# Fitting an antibody to a charged helical surface

How can a binder grip a surface where greasy side chains lie among lysines and glutamates? It must cover the hydrophobic groups without stranding charges that water would otherwise solvate. Our target, the exodeoxyribonuclease 7 small subunit from Alphaproteobacteria, poses this problem to an antibody Fv.

Target: MNENKKKDISFEEAMKDLEKIVEELNNGDLDLEKAINAYEKGVVLKNICEEKLKNAKERVEKIKPDDLEKV

Starting antibody: VH: EVKLEESGGGLVQPGRSMKLSCVASGFDSDLIIINWVRQSPEKGLEWIAQIIDLPPYVETYYSDSVKGRFTISRDDSKSSVYLQMKNLRSEDMGIYYCTWEEIGSINWGQGTSVTVSS VL: DVVMTQTPLSLPVSLGDQASISCRSSQSLLDSDGHNQLHWYLQKPGQSPKLLIHRASNRASGVPDRFSGSGSGTDFTLKISRVEAEDLGVYFCSQQLQYPYTFGGGTKLELK

In silico complex, binder last:
């Protein structure tokens, strides 16, 4: 149960936001404090992406061949 | 420097609910990573739950032992994190700590005691 | 779940001794970036745990250089070159590579 009102991030959203952070870091316009903050967010987003891929893999492994044929 | 203070512990009967609070101060970041970890003589240190507040997103994670019974949340002020504990059992007894994670740094509060007894 | 095993359970020492504590994980703790997600904590009596070593070998801020961490993959060691009175307490290792995060059972460093 989630009591927060904020939206859960999808894998595609996390990847898109990670790509934006990489662009900001490569651009070089950030001062040191903002660059450190961007890097930290990038690390967290990368870990979220990895966890979402792990969960998706587990869901696919639970699909039985009979279930796929019903689609 | 980040400072953490837990509260809300005490004596609770089995099957009842309790809500713990963690007040965090001294941080200057919009990325928040907070965990709850409990300590008991029987099981030692045990990770319970995590909230990652990365605006506009929030991610939460739970140990299997508490999934469906415990909820980690954060208020709009971002100064407090809560652990709502429902259907408490004797194995939930222990000292509950909140932790604040940063790269290279993990800070712990002083803990709040939870006793589950009839 | 990743099981963390510490040895010894109790380590009696004299002040000034070198101390060595072992931590083994049931799975490799090396992440995709080449970092070991293994941390060491000290819990003194009546206190909460405090971080000593981050990512197997990096001392946390304010931690004396007599503390050092080493190892990779599944085998890790914490060493104290010269034990001082303030080093007494229970040492824990912890992994944060995968959920659920898990802790070792602790090693009590105590005076002989």
């Amino acid at each position: 149960m989630n009591e927060n009102k904020k939206k859960d991030i999808s894998f595609e959203e996390a990847m898109k936001d990670l790509e934006k952070i990489v662009e900001e870091l490569n651009n070089g316009d950030l001062d040191l404090e903002k660059a450190i903050n961007a890097y930290e967010k990038g690390v967290v987003l990368k870990n979220i992406c990895e966890e979402k891929l792990k969960n998706a893999k587990e869901r696919v492994e639970k699909i039985k061949p009979d279930d796929l044929e019903k689609v | 420097e980040v400072k953490l203070e837990e509260s809300g512990g005490g004596l609770v009967q089995p099957g009842r609910s309790m809500k713990l609070s963690c007040v965090a101060s001294g941080f200057d970041s919009d990325l928040i990573i907070i965990n709850w970890v409990r300590q008991s003589p029987e099981k030692g240190l045990e990770w319970i739950a995590q909230i990652i507040d990365l605006p506009p997103y929030v991610e939460t994670y739970y140990s299997d032992s508490v999934k469906g019974r415990f909820t980690i949340s954060r208020d709009d002020s971002k100064s407090s994190v809560y652990l709502q504990m429902k259907n408490l059992r004797s194995e939930d007894m222990g000292i509950y700590y909140c932790t604040w994670e940063e790269i290279g740094s993990i800070n712990w509060g002083q803990g709040t005691s939870v006793t589950v007894s009839s | 779940d990743v099981v963390m095993t510490q040895t010894p359970l109790s380590l009696p020492v004299s002040l000034g001794d070198q101390a060595s504590i072992s931590c083994r994980s049931s799975q490799s703790l090396l992440d995709s970036d080449g970092h070991n997600q293994l941390h060491w904590y000290l819990q003194k009596p009546g206190q909460s745990p405090k971080l000593l070593i981050h990512r197997a070998s990096n001392r946390a801020s304010g931690v004396p250089d007599r503390f050092s961490g080493s190892g990779s993959g599944t085998d890790f060691t914490l060493k104290i070159s010269r034990v001082e009175a303030e080093d007494l307490g229970v040492y824990f290792c912890s992994q944060q590579l995968q959920y659920p995060y898990t802790f070792g059972g602790g090693t009590k460093l105590e005076l002989k």

All structures and binding outcomes here are computed, and none is measured. Numbering runs sequentially along each chain, and residues without a heavy-chain or light-chain label belong to the target. Each design is compared with the parent, the best design so far.

## The heavy-chain loops and their light-chain neighbors

Q: Heavy-chain I33 grazes V44, heavy-chain Y57 packs against I9 and E13 and hydrogen-bonds to D17, and light-chain Y99 rests on E51. What if we replace heavy-chain I to V at position 33 and Y to Q at 57, plus light-chain Y to N at 99?

A: The calculation strongly disfavors this design and finds no reliable pose. Losing both aromatic rings may remove too much packing surface.

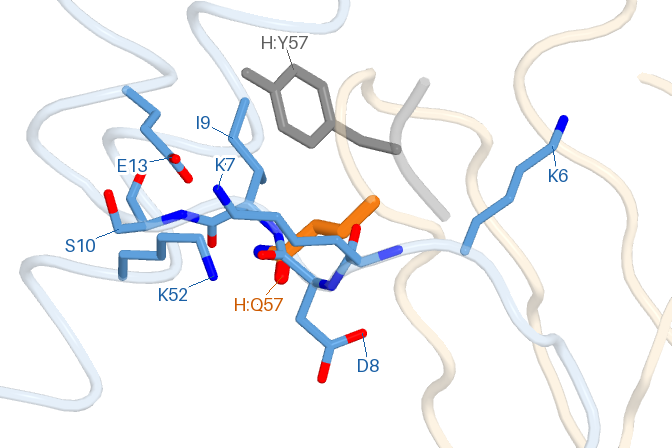
Heavy-chain Y to Q at position 57, overlaid on the parent's pose near I9 and E13, with the old side chain gray, the new orange and target residues blue. Throughout, dashed lines are the polar contacts of just the one model drawn; a bond that most other predictions lack is treated as absent in the text.

Q: Neither heavy-chain E102 nor light-chain Q37 holds a steady target contact. What comes of E to R at position 102 with Q to S at 37?

A: The pair is favored and becomes the parent. Neither new residue holds a steady contact, though packing on V44 shifts from heavy-chain L31 and I52 to heavy-chain I32 and I33. The contacts offer no clear explanation.

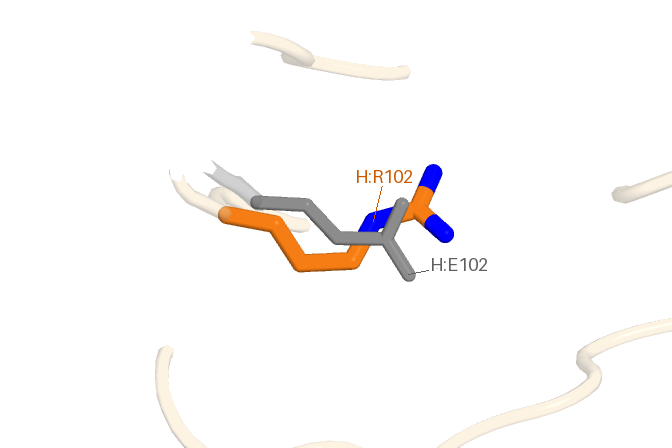
Heavy-chain E to R at position 102, with no target residue close enough to draw.

## Around the target's N-terminal loop

Q: Heavy-chain P55 only brushes K6. How does P to D at position 55 fare?

A: The calculation favors it, so it is carried forward. The aspartate forms a salt bridge with K6, a plausible source of the gain. Elsewhere, heavy-chain K19 pairs with E3, while heavy-chain D30 loses its bridge to K41.

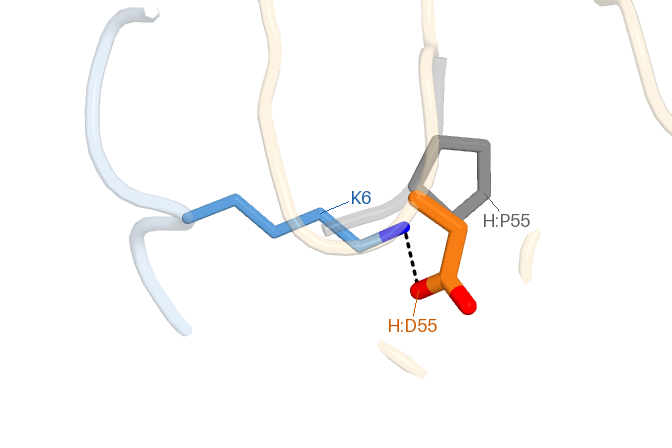
Heavy-chain P to D at position 55, beside K6.

Q: Heavy-chain Y57 lies against K7, I9 and E13, heavy-chain V58 makes backbone hydrogen bonds with K7 and I9, and light-chain Y99 meets E51. Suppose we make Y to D at position 57, V to D at 58 and Y to R at 99?

A: This is strongly disfavored. The arginine bridges to E51, but the aspartates scarcely engage the target and the pose shifts. Nearby D8 and E13 may repel them.

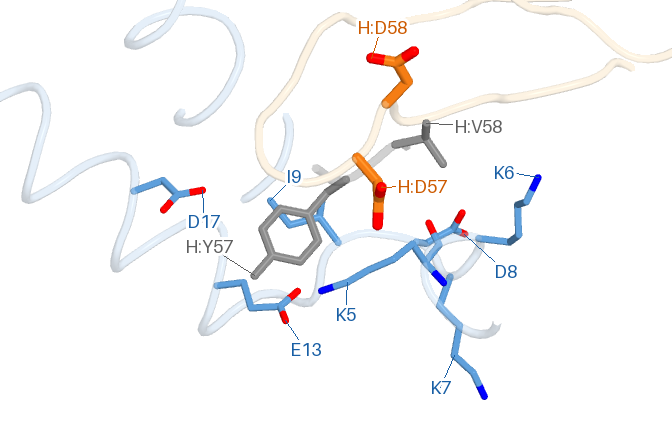
Heavy-chain Y to D at position 57 and V to D at 58, near K6, D8, I9 and E13.

Q: Heavy-chain P56 skims K6 and K7, heavy-chain E59 packs against I9 and I48 and bridges to K52, and light-chain S32 hydrogen-bonds to K46. What about P to Y at position 56, E to Y at 59 and S to R at 32?

A: The calculation strongly disfavors the combination, and the pose moves. Heavy-chain Y56 gains a backbone bond to K6, heavy-chain Y59 packs on D8, I9 and I48, and light-chain R32 leans on E50. These probably cannot repay the lost bonds to K52 and K46.

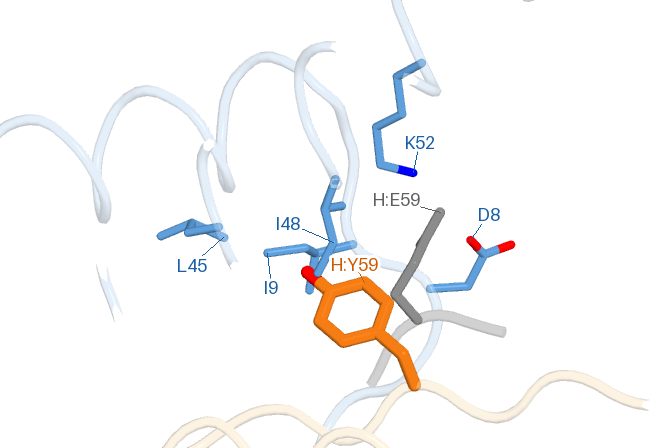
Heavy-chain E to Y at position 59, near I9, I48 and K52.

Q: Take heavy-chain P56 alone, with its faint touch on K6 and K7. What does P to E at position 56 do?

A: It is neither favored nor disfavored, and the parent stays. The glutamate hardly reaches K6, while heavy-chain D55 trades its K6 salt bridge for a backbone hydrogen bond.

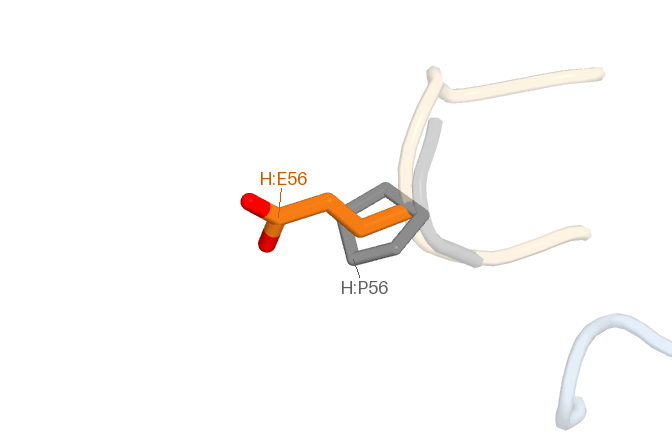
Heavy-chain P to E at position 56, with no target residue in drawing range.

Q: Heavy-chain V58 bonds to the K7 and I9 backbone, light-chain S32 to K46, and light-chain Y99 covers E51. What follows from V to T at position 58, S to R at 32 and Y to S at 99?

A: The design is strongly disfavored. Threonine keeps only the K7 bond, arginine grazes E50 and serine grazes K54. Several attachments loosen together, so none can take sole blame.

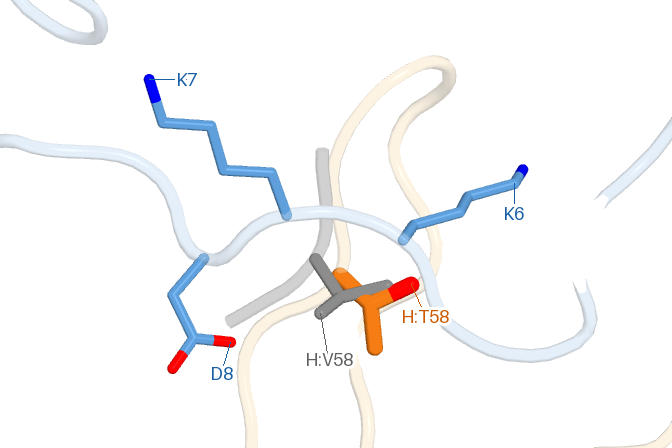
Heavy-chain V to T at position 58, beside K6, K7 and D8.

## The helical face and the adjoining loop

Q: Heavy-chain D53 bridges to K6, heavy-chain L54 packs against K41 and L45, and heavy-chain P56 skims the loop. What if we combine D to L at position 53, L to I at 54 and P to E at 56?

A: Favored by the calculation, this becomes the parent. The leucine has no steady contact, the isoleucine keeps K41 and L45, and the glutamate grazes K6. Salt bridges to K6 disappear, but heavy-chain D30 now engages N37 and K41, and heavy-chain L31 packs on K41. The gain may come from better seating on this helix.

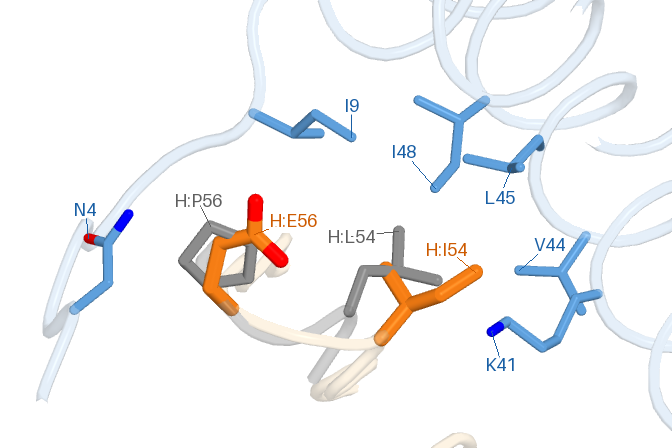
Heavy-chain L to I at position 54 and P to E at 56, with K41, V44 and L45.

Q: Heavy-chain I54 sits on K41 and L45, and light-chain Y99 on E51. How do I to L at position 54 and Y to H at 99 compare?

A: They are disfavored. Leucine packs on V44 and L45, histidine barely reaches E51, and heavy-chain V58 loses its I9 backbone bond. Either replacement could be responsible.

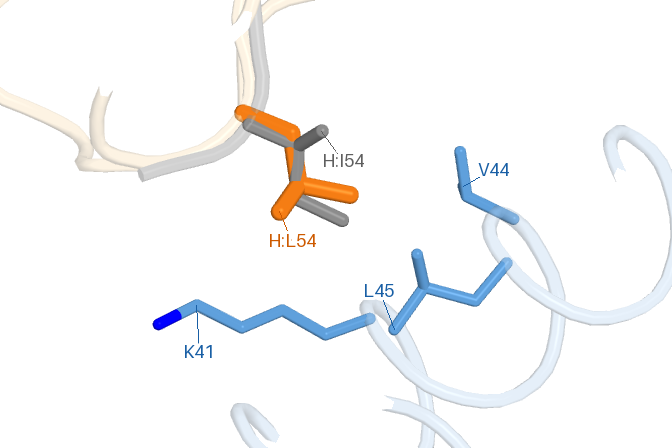
Heavy-chain I to L at position 54, against K41, V44 and L45.

Q: Heavy-chain V58 packs on K6 and D8 and bonds to the loop's backbone, while light-chain L30 and S37 lack steady contacts. What of V to R at position 58, L to I at 30 and S to Q at 37?

A: The calculation has no preference, so the parent remains. Arginine preserves the backbone bonds and bridges to D8, but heavy-chain D30 lets go of N37. Both light-chain residues stay unengaged.

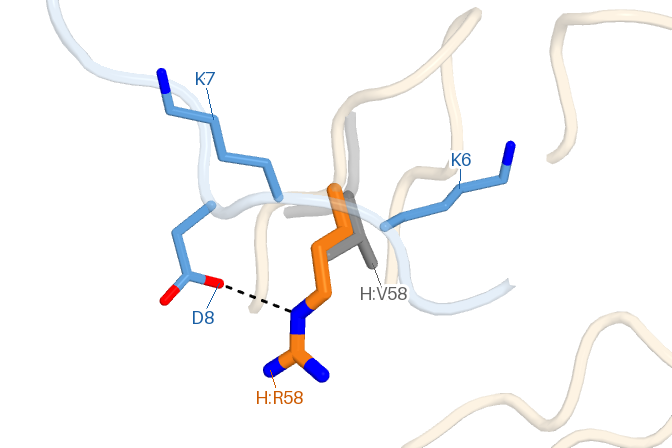
Heavy-chain V to R at position 58, near K6, K7 and D8.

Q: Heavy-chain D30 holds N37 and K41, and heavy-chain V58 holds the loop. What happens with D to A at position 30 and V to D at 58?

A: The calculation disfavors the pair. Alanine loses its grip, and the new aspartate keeps the K7 backbone bond but loses I9, perhaps repelled by D8.

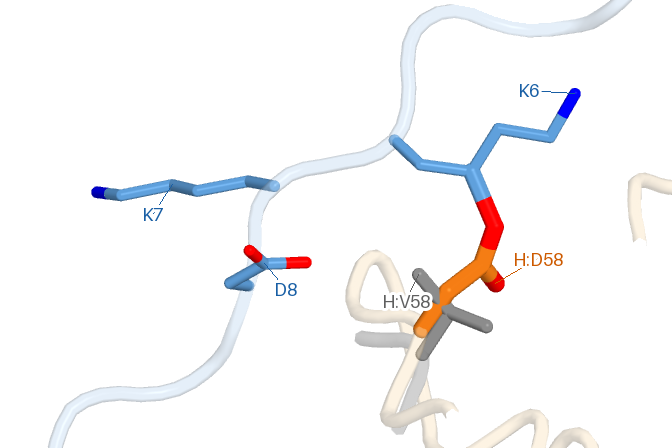
Heavy-chain V to D at position 58, alongside K6, K7 and D8.

Q: Heavy-chain Y57 covers I9 and E13, and light-chain Y99 covers E51. What do Y to V at position 57 and Y to F at 99 bring?

A: This design is strongly disfavored. Phenylalanine still packs on E51, but valine reaches only I9, and heavy-chain V58 loses its backbone bonds. The ring at heavy-chain 57 may brace that pairing, although the missing light-chain hydroxyl could also matter.

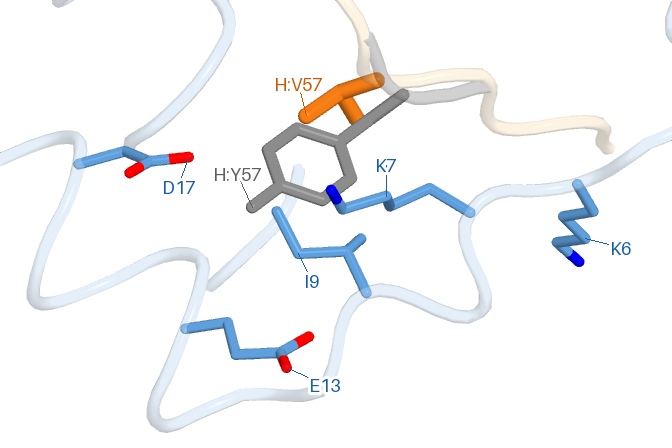
Heavy-chain Y to V at position 57, near I9, E13 and D17.

Q: Heavy-chain I52 nestles against V44 and I48, and heavy-chain V58 lines the loop. How do I to F at position 52 and V to D at 58 fare?

A: They are strongly disfavored, and no dependable pose emerges. The ring may crowd the helix, compounding the effect of an acid beside D8.

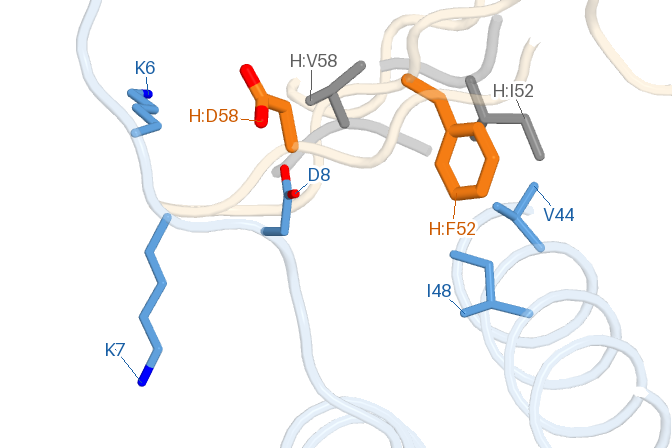
Heavy-chain I to F at position 52 and V to D at 58, with D8, V44 and I48.

Q: Heavy-chain D30 bonds to N37 and K41, and light-chain Y99 lies on E51. What if we make D to E at position 30 and Y to R at 99?

A: The calculation strongly disfavors this. The longer acid barely meets K41, and although arginine bridges to E51, heavy-chain Y61 stops packing there. Matching charge seems insufficient without matching shape.

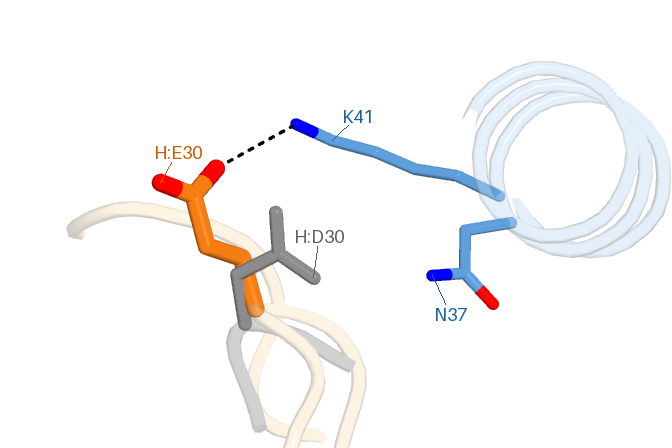
Heavy-chain D to E at position 30, near N37 and K41.

Q: Heavy-chain V58 rests on K6 and D8. What does V to R at position 58 do alone?

A: It is neither favored nor disfavored, and is not kept. The backbone bonds persist and the D8 bridge appears, while heavy-chain D30 again loses N37. An exposed salt bridge may barely repay the cost of displacing water.

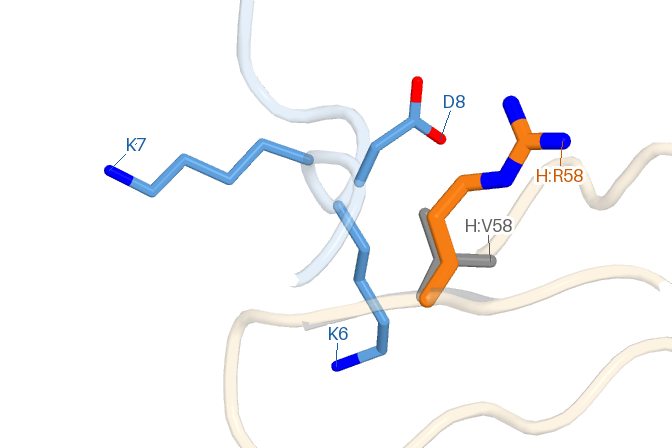
Heavy-chain V to R at position 58, with K6, K7 and D8.

## The light-chain margin

Q: Light-chain S37 has no steady target contact. What does S to Q at position 37 change?

A: The calculation is indifferent, and the parent stands. Glutamine stays unengaged, while heavy-chain I54 adds packing on V44. This hints that heavy-chain R102 drove the earlier paired gain, though the background now differs.

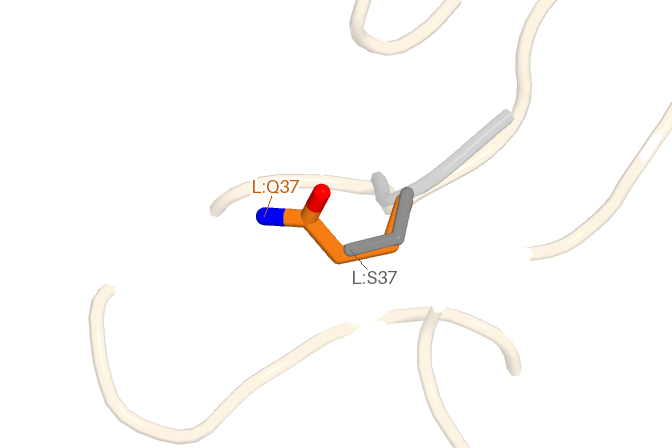
Light-chain S to Q at position 37, with no target residue near enough to draw.

## What this surface asks of a binder

The best design carries heavy-chain L53, I54, D55, E56 and R102 with light-chain S37. The calculation strongly favors it over the start, and its predicted interface is moderately confident.

Best design: VH: EVKLEESGGGLVQPGRSMKLSCVASGFDSDLIIINWVRQSPEKGLEWIAQIILIDEYVETYYSDSVKGRFTISRDDSKSSVYLQMKNLRSEDMGIYYCTWERIGSINWGQGTSVTVSS VL: DVVMTQTPLSLPVSLGDQASISCRSSQSLLDSDGHNSLHWYLQKPGQSPKLLIHRASNRASGVPDRFSGSGSGTDFTLKISRVEAEDLGVYFCSQQLQYPYTFGGGTKLELK

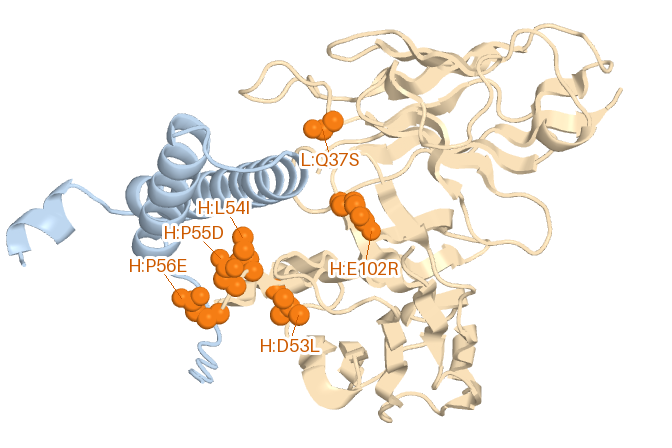
The final complex, with the target pale blue, the binder pale orange and side chains that differ from the start as orange spheres.

The predictions favor aliphatic side chains at heavy-chain 31, 52, 54 and 103, covering the helical face from Y39 to I48. Around this patch they favor well-placed polar partners: heavy-chain D30 and D55 for K41, heavy-chain E59 for K52, and light-chain S32 and D33 for K46. Tyrosines supply broad packing, with heavy-chain Y57 on I9 and E13, and heavy-chain Y61 and light-chain Y99 on E51. Heavy-chain 58 should preserve backbone pairing with K7 and I9, as valine and arginine both do.

The predictions argue against replacing heavy-chain Y57 or light-chain Y99, placing an acid beside D8, enlarging heavy-chain 52, altering heavy-chain D30 or putting arginine at light-chain 32. Each warning comes from combined replacements, so individual blame remains uncertain.